Mutating a minibinder against a Staphylococcus agnetis adenylyltransferase

The target was the probable nicotinate-nucleotide adenylyltransferase of Staphylococcus agnetis: MEKIVIYGGQFNPIHSAHEMVATMVNEAIAPDIFYFLPSYKSPLKVHTDIIDVKHRIEMIQCVIKNLGFGTIRYDELERKGDSYTYDTLKIVQEAHPSAKLYFVIGTDQYEQLAQWYKIDMLRSFVTFIVVNRQPKAVINDESIIQVNMPEMAISSTEIRERRKRGQTIHMWVPLNVEHYIMKEDLYG

The starting design was a 65-residue minibinder: SEALRRQKRQLRGAGRFLAKKVKLFEAGDYGERARREAAQIVREIYDIYLRMKADYERSAAEEAQ

The binder laid two helices across the site. Helix 1 followed a helical stretch of the target from S16 to A28, where acidic E19 and E27 accompanied nonpolar M20 and M24. Helix 2 lay mainly against the target loops around P150 to I154 and T168 to W172.

All structures here were computed, so read every binding effect as a prediction rather than a measurement. Each candidate was made from the best design so far, called the reference, and compared with it. Mutations always refer to the binder.

Think of F17I as a large downgrade to predicted binding. In helix 1, F17 had rested against target S16, E19 and M20, whereas the candidate could not be placed confidently on the target. A smaller, branched side chain probably could not replace the broad face of the ring.

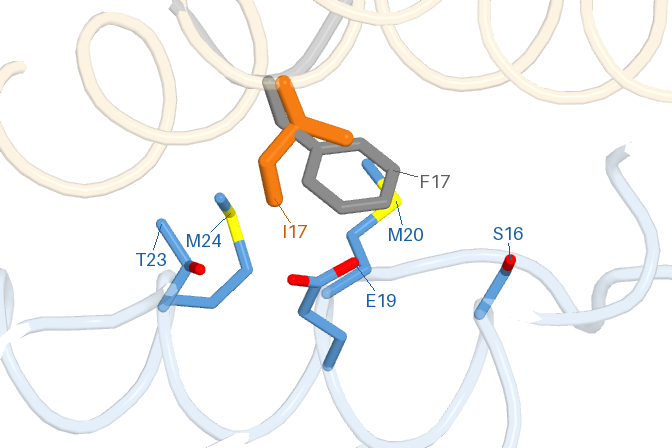
F17I overlaid on the reference pose, with the old side chain gray, the new one orange, and target S16, E19, M20, T23 and M24 blue. Each close-up shows one of several predicted models, with close polar atoms joined by dashes; only those that persist from model to model count as bonds in the text.

With I41L in place, predicted binding fell. This helix 2 position touched target I154, M171 and W172 with either side chain, so the contacts alone did not explain the loss. Leucine differs from isoleucine in where it branches, which suggested that exact shape mattered here.

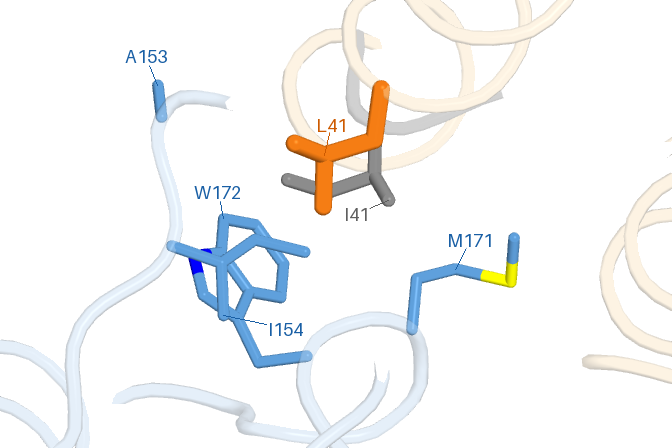
I41L beside target A153, I154, M171 and W172.

For R51I, the computed consequence was much worse binding. R51 in helix 2 had lain against target P135 and P150, and no reliable pose emerged after the change. Isoleucine, nonpolar and branched near the backbone, may have been a poor substitute for a flexible side chain with a polar tip.

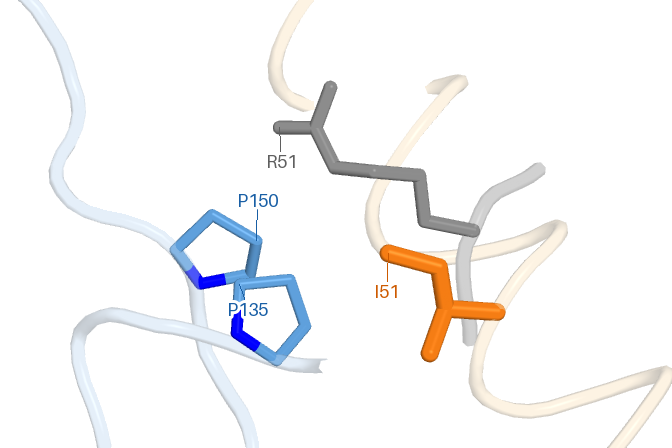
R51I beside target P135 and P150.

Taken together, A14K, F25L, E37T and A38L were a severe downgrade to modeled binding, leaving no dependable pose. Binder A14 had touched target M24, A38 had touched target M171, and F25 had only grazed that methionine. Binder E37 had formed a salt bridge with target R162 while leaning on T168 and W172. Crowding at the alanines or loss of the charge pair could have been responsible, but the candidate did not separate them.

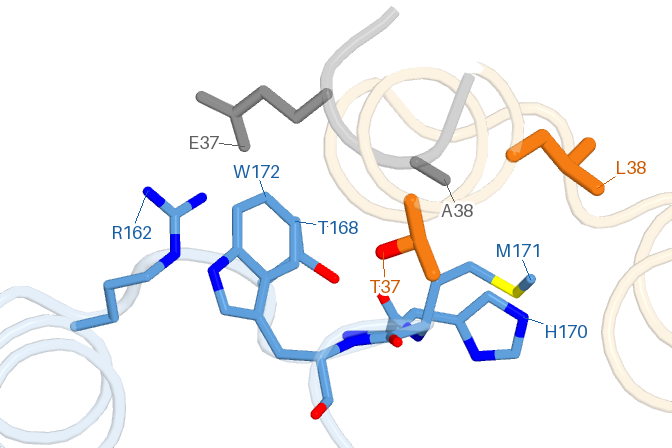
E37T and A38L overlaid on the reference pose, near target R162, T168, H170, M171 and W172.

With F17L in place, expected binding dropped sharply. The ring's contacts with target S16, E19 and M20 again gave way to an uncertain placement. Two aliphatic replacements had now fared poorly, suggesting that this position needed aromatic size or flatness as well as hydrophobicity.

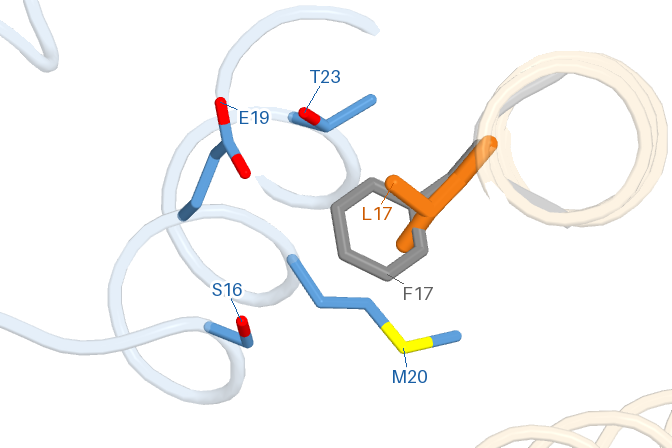
F17L overlaid on the reference pose, near target S16, E19, M20 and T23.

For R9L, the prediction was greatly improved binding. R9 in helix 1 had touched target E27 and hydrogen-bonded to the backbone of E27 and A28; leucine simply packed against both residues. Nearby, binder R12 gained packing and a salt bridge with target E27, and binder R6 reached target I145. The benefit may have come partly from these neighbors settling differently. This candidate became the reference.

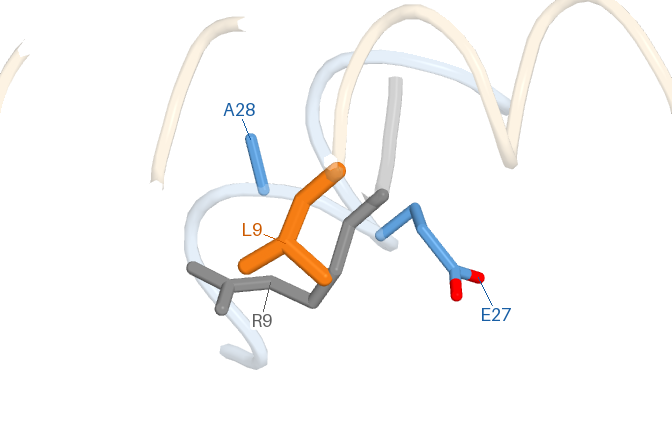
R9L beside target E27 and A28.

Think of F25I, Y30H, E44V and R51V as a major joint downgrade to predicted binding. Binder positions 25, 30 and 51 kept their respective target partners, M171, H170 and P150. V44 still touched target M152 but lost glutamate's packing and backbone hydrogen bond with target A153, and binder L24 left target L175. Valine's side chain cannot hydrogen-bond, which offered one possible cause among several.

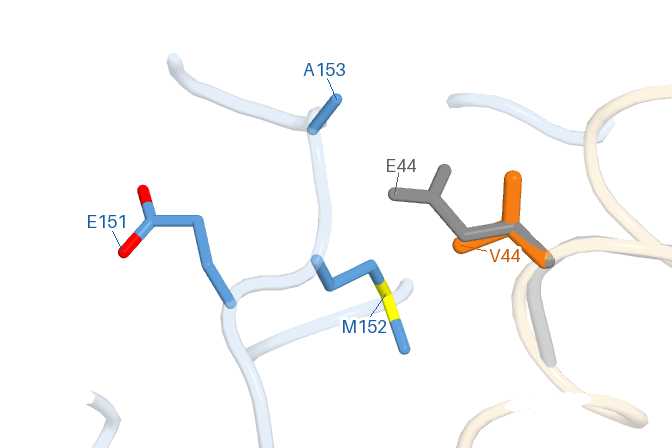
E44V beside target E151, M152 and A153.

With Q10S, K21D, A34S and I48V in place, computed binding stayed about level. Binder position 10 traded a backbone hydrogen bond to target Q146 and contact with V147 for contact with M24. Binder position 21 kept target M171 but lost its hydrogen bond to S16 and salt bridge with E19. S34 still met target T168, and V48 still met target P150 and M152. Packing elsewhere was both gained and lost, so the effects may have offset one another. The reference was unchanged.

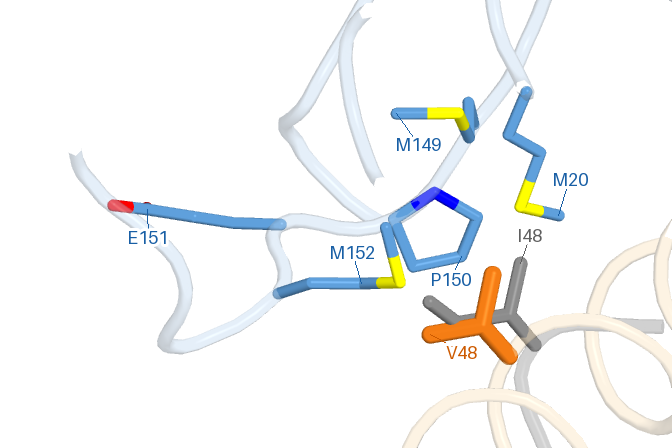
I48V beside target M20, M149, P150, E151 and M152.

For D55E, the modeled result was that binding held. D55 in helix 2 had no steady partner, and the longer glutamate only brushed target P135 and N148. Binder L24 also picked up target H170, without evident benefit. The mutation was not kept.

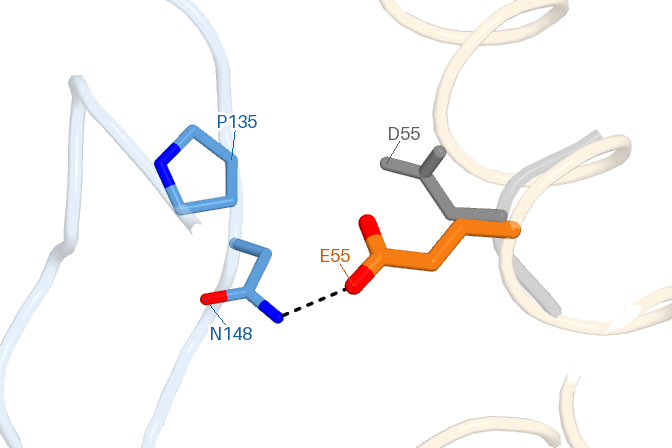
D55E near target P135 and N148.

I41F amounted to a steep downgrade to predicted binding. The ring retained target I154 and M171 but exchanged W172 for S16. Binder A38 also lost target M171, and binder E44 lost its hydrogen bond to the backbone of target A153. The larger side chain probably disturbed the seating of helix 2.

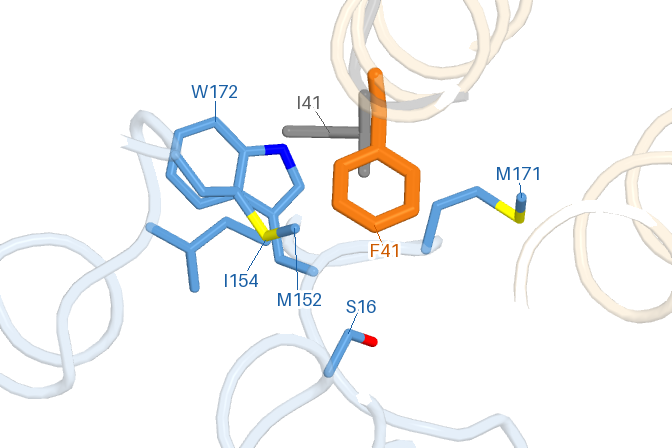
I41F among target S16, M152, I154, M171 and W172.

With R5E in place, expected binding remained about the same. Neither side chain made lasting contact with the target from this early position in helix 1, which likely explained why reversing the charge mattered so little. The reference kept R5.

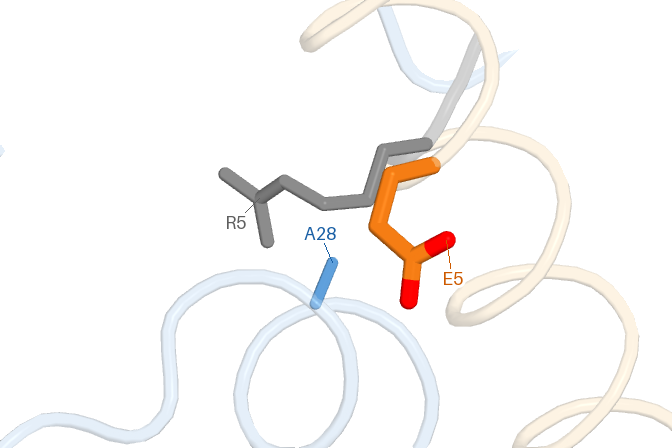
R5E shown with target A28.

For A38I, the computed consequence was weaker binding. Alanine in helix 2 had touched target M171, and isoleucine added H170, while binder V42 also reached target M171. However, binder L24 and A34 lost target L175 and T168, respectively. Extra bulk seemed to buy local contact at the expense of the surrounding fit.

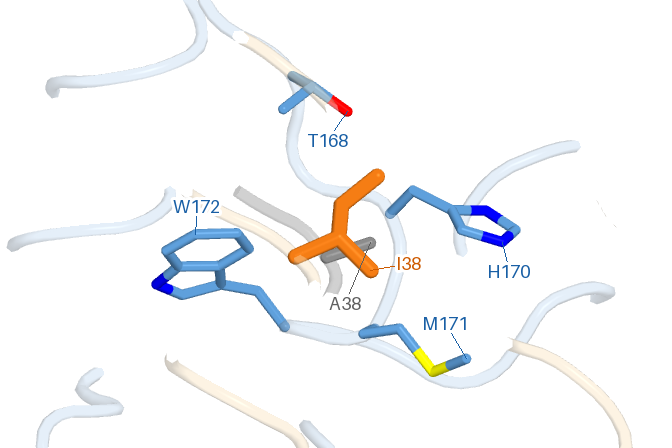
A38I beside target T168, H170, M171 and W172.

Think of F17R, E37V, E44Y and I48Y as a large combined downgrade to modeled binding. No trustworthy pose remained. The mutations removed the ring that had covered target S16, E19 and M20 and the charge paired with target R162, and put bulky tyrosines at positions facing target P150, M152 and A153. Given the earlier single mutations, losing F17 might have been enough, though its share was not isolated.

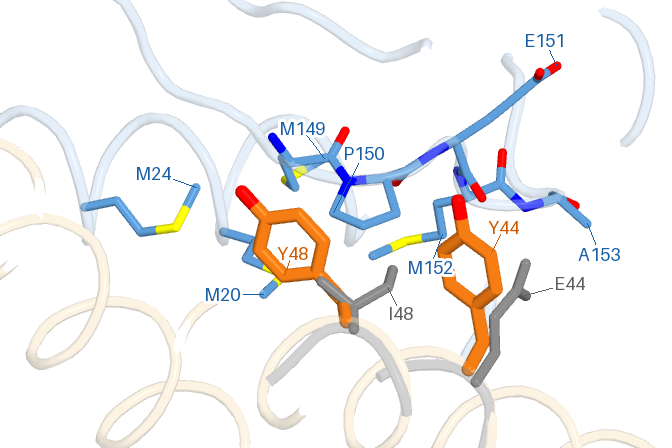
E44Y and I48Y overlaid on the reference pose, near target M20, M24 and M149 through A153.

With Q10F in place, predicted binding rose. Glutamine in helix 1 had hydrogen-bonded to the backbone of target Q146 and touched V147. Phenylalanine gave up that bond and nestled among target M24, V25, A28, I145 and V147. Covering this nonpolar patch between helix and strand apparently outweighed the lost bond. The candidate, carrying L9 and F10, became the reference.

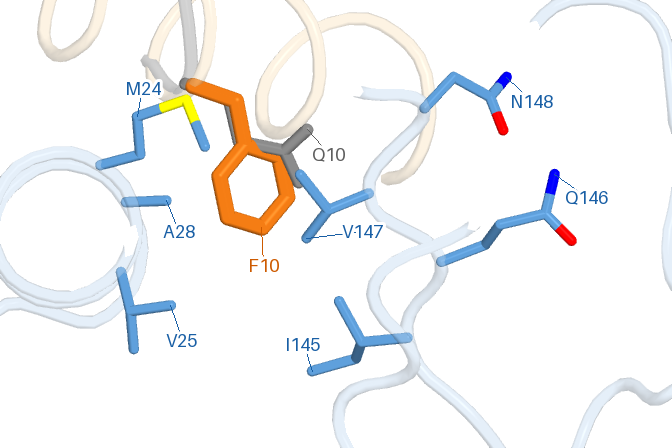
Q10F among target M24, V25, A28 and I145 through N148.

For F10Y, the prediction was far poorer binding. Tyrosine kept target M24, A28 and V147 but lost V25 and I145. Its added hydroxyl probably lacked room or a polar partner in this hydrophobic patch, keeping the ring from seating as well.

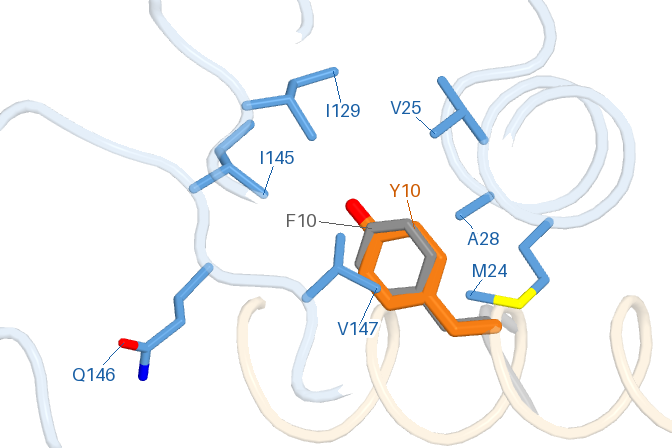
F10Y among target M24, V25, A28, I129, I145 and V147.

L9R came out as a roughly neutral mutation for computed binding. In this reference, leucine touched only target A28. The restored arginine touched target E27 and A28 and hydrogen-bonded to the A28 backbone, while binder I45 gained target M20. Leucine's earlier advantage thus seemed to depend on its surroundings, which now included F10. The reference kept L9.

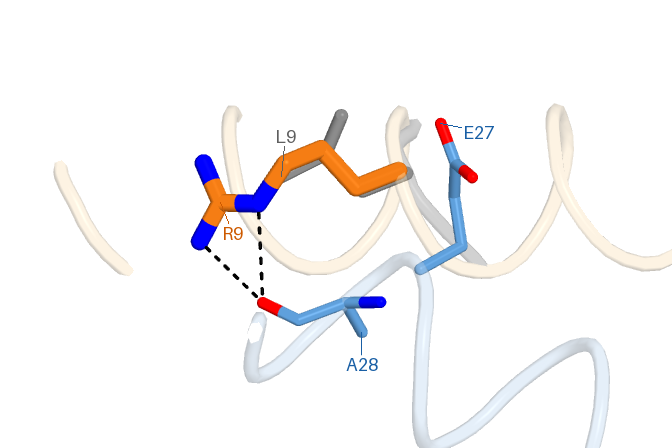
L9R beside target E27 and A28.

With D55F in place, modeled binding fell steeply. Aspartate had only skimmed target N148, and phenylalanine found no stable partner. Farther away, binder Y30 lost its hydrogen bond to target H170, as did binder E44 to the backbone of target A153. The local contacts did not explain those distant losses.

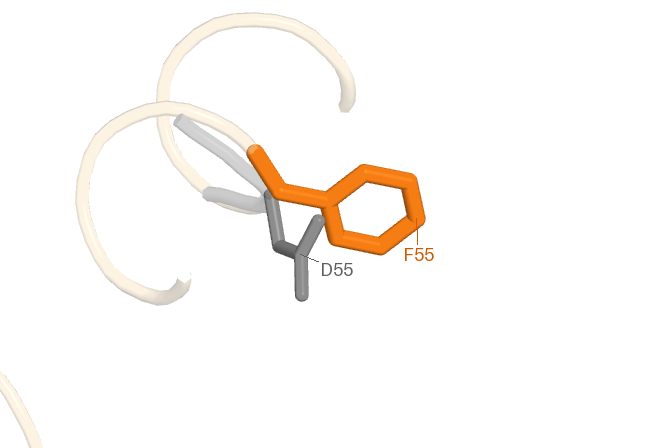
D55F with the reference binder overlaid on the candidate's pose, and no target residue near enough to draw.

For K21Q, E44Q, I48T and R51E together, the predicted consequence was improved binding. Q21 kept target M171 but lost lysine's hydrogen bond to target S16, while neighboring binder K20 gained a salt bridge with target E19. Q44 preserved the hydrogen bond to the backbone of target A153, though it no longer packed against M152 and A153. T48 retained target P150 and M152, and E51 retained target P150. The new salt bridge may have helped, but no single mutation could be credited. All four were carried forward.

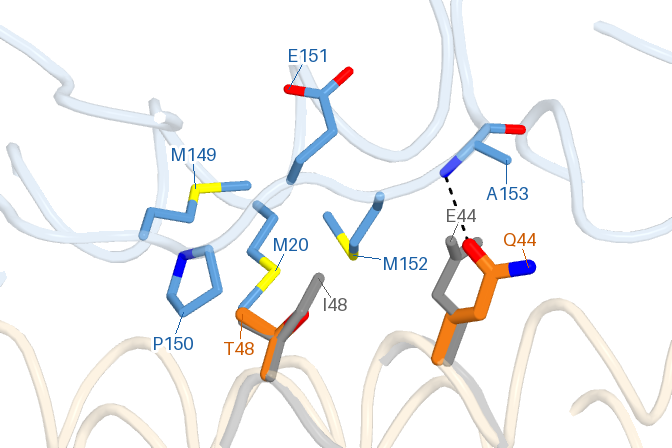
I48T and E44Q beside target M20 and M149 through A153.

That candidate was the best overall, combining R9L, Q10F, K21Q, E44Q, I48T and R51E. It had a confidently modeled interface and was predicted to bind far better than the starting design.

Its sequence was: SEALRRQKLFLRGAGRFLAKQVKLFEAGDYGERARREAAQIVRQIYDTYLEMKADYERSAAEEAQ

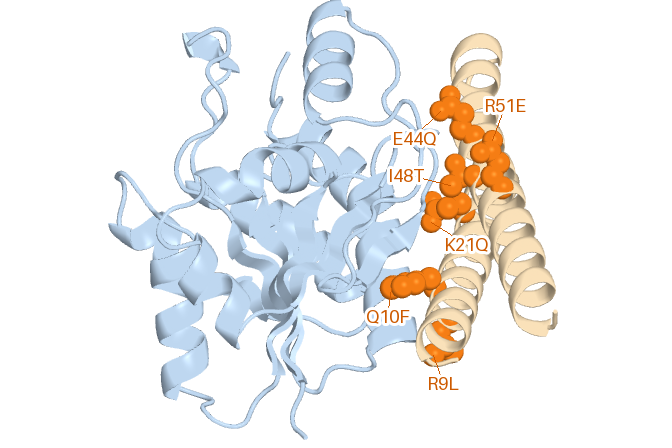
The final complex, with the target pale blue, the binder pale orange, and side chains that differ from the start as orange spheres.

Against this target, the predictions favored two phenylalanines on binder helix 1: F10 in the nonpolar patch of target M24, V25, A28, I145 and V147, and F17 across target S16, E19, M20 and T23. Basic side chains flanked them in the best model, with binder R12 and R16 paired to target E27 and binder K20 to target E19. Once F10 was present, binder position 9 accepted leucine or arginine.

On helix 2, the predictions favored isoleucine at 41 against target I154, M171 and W172, and a small alanine at 38. The best model also kept binder E37 paired with target R162, a side chain at 44 able to hydrogen-bond to the backbone of target A153, threonine at 48 and a flexible polar residue at 51, although 37, 44 and 48 were only changed in groups. The binder changes to avoid, by these predictions, were isoleucine or leucine at 17, tyrosine at 10, altered branching or a ring at 41, added bulk at 38, isoleucine at 51 and phenylalanine at 55.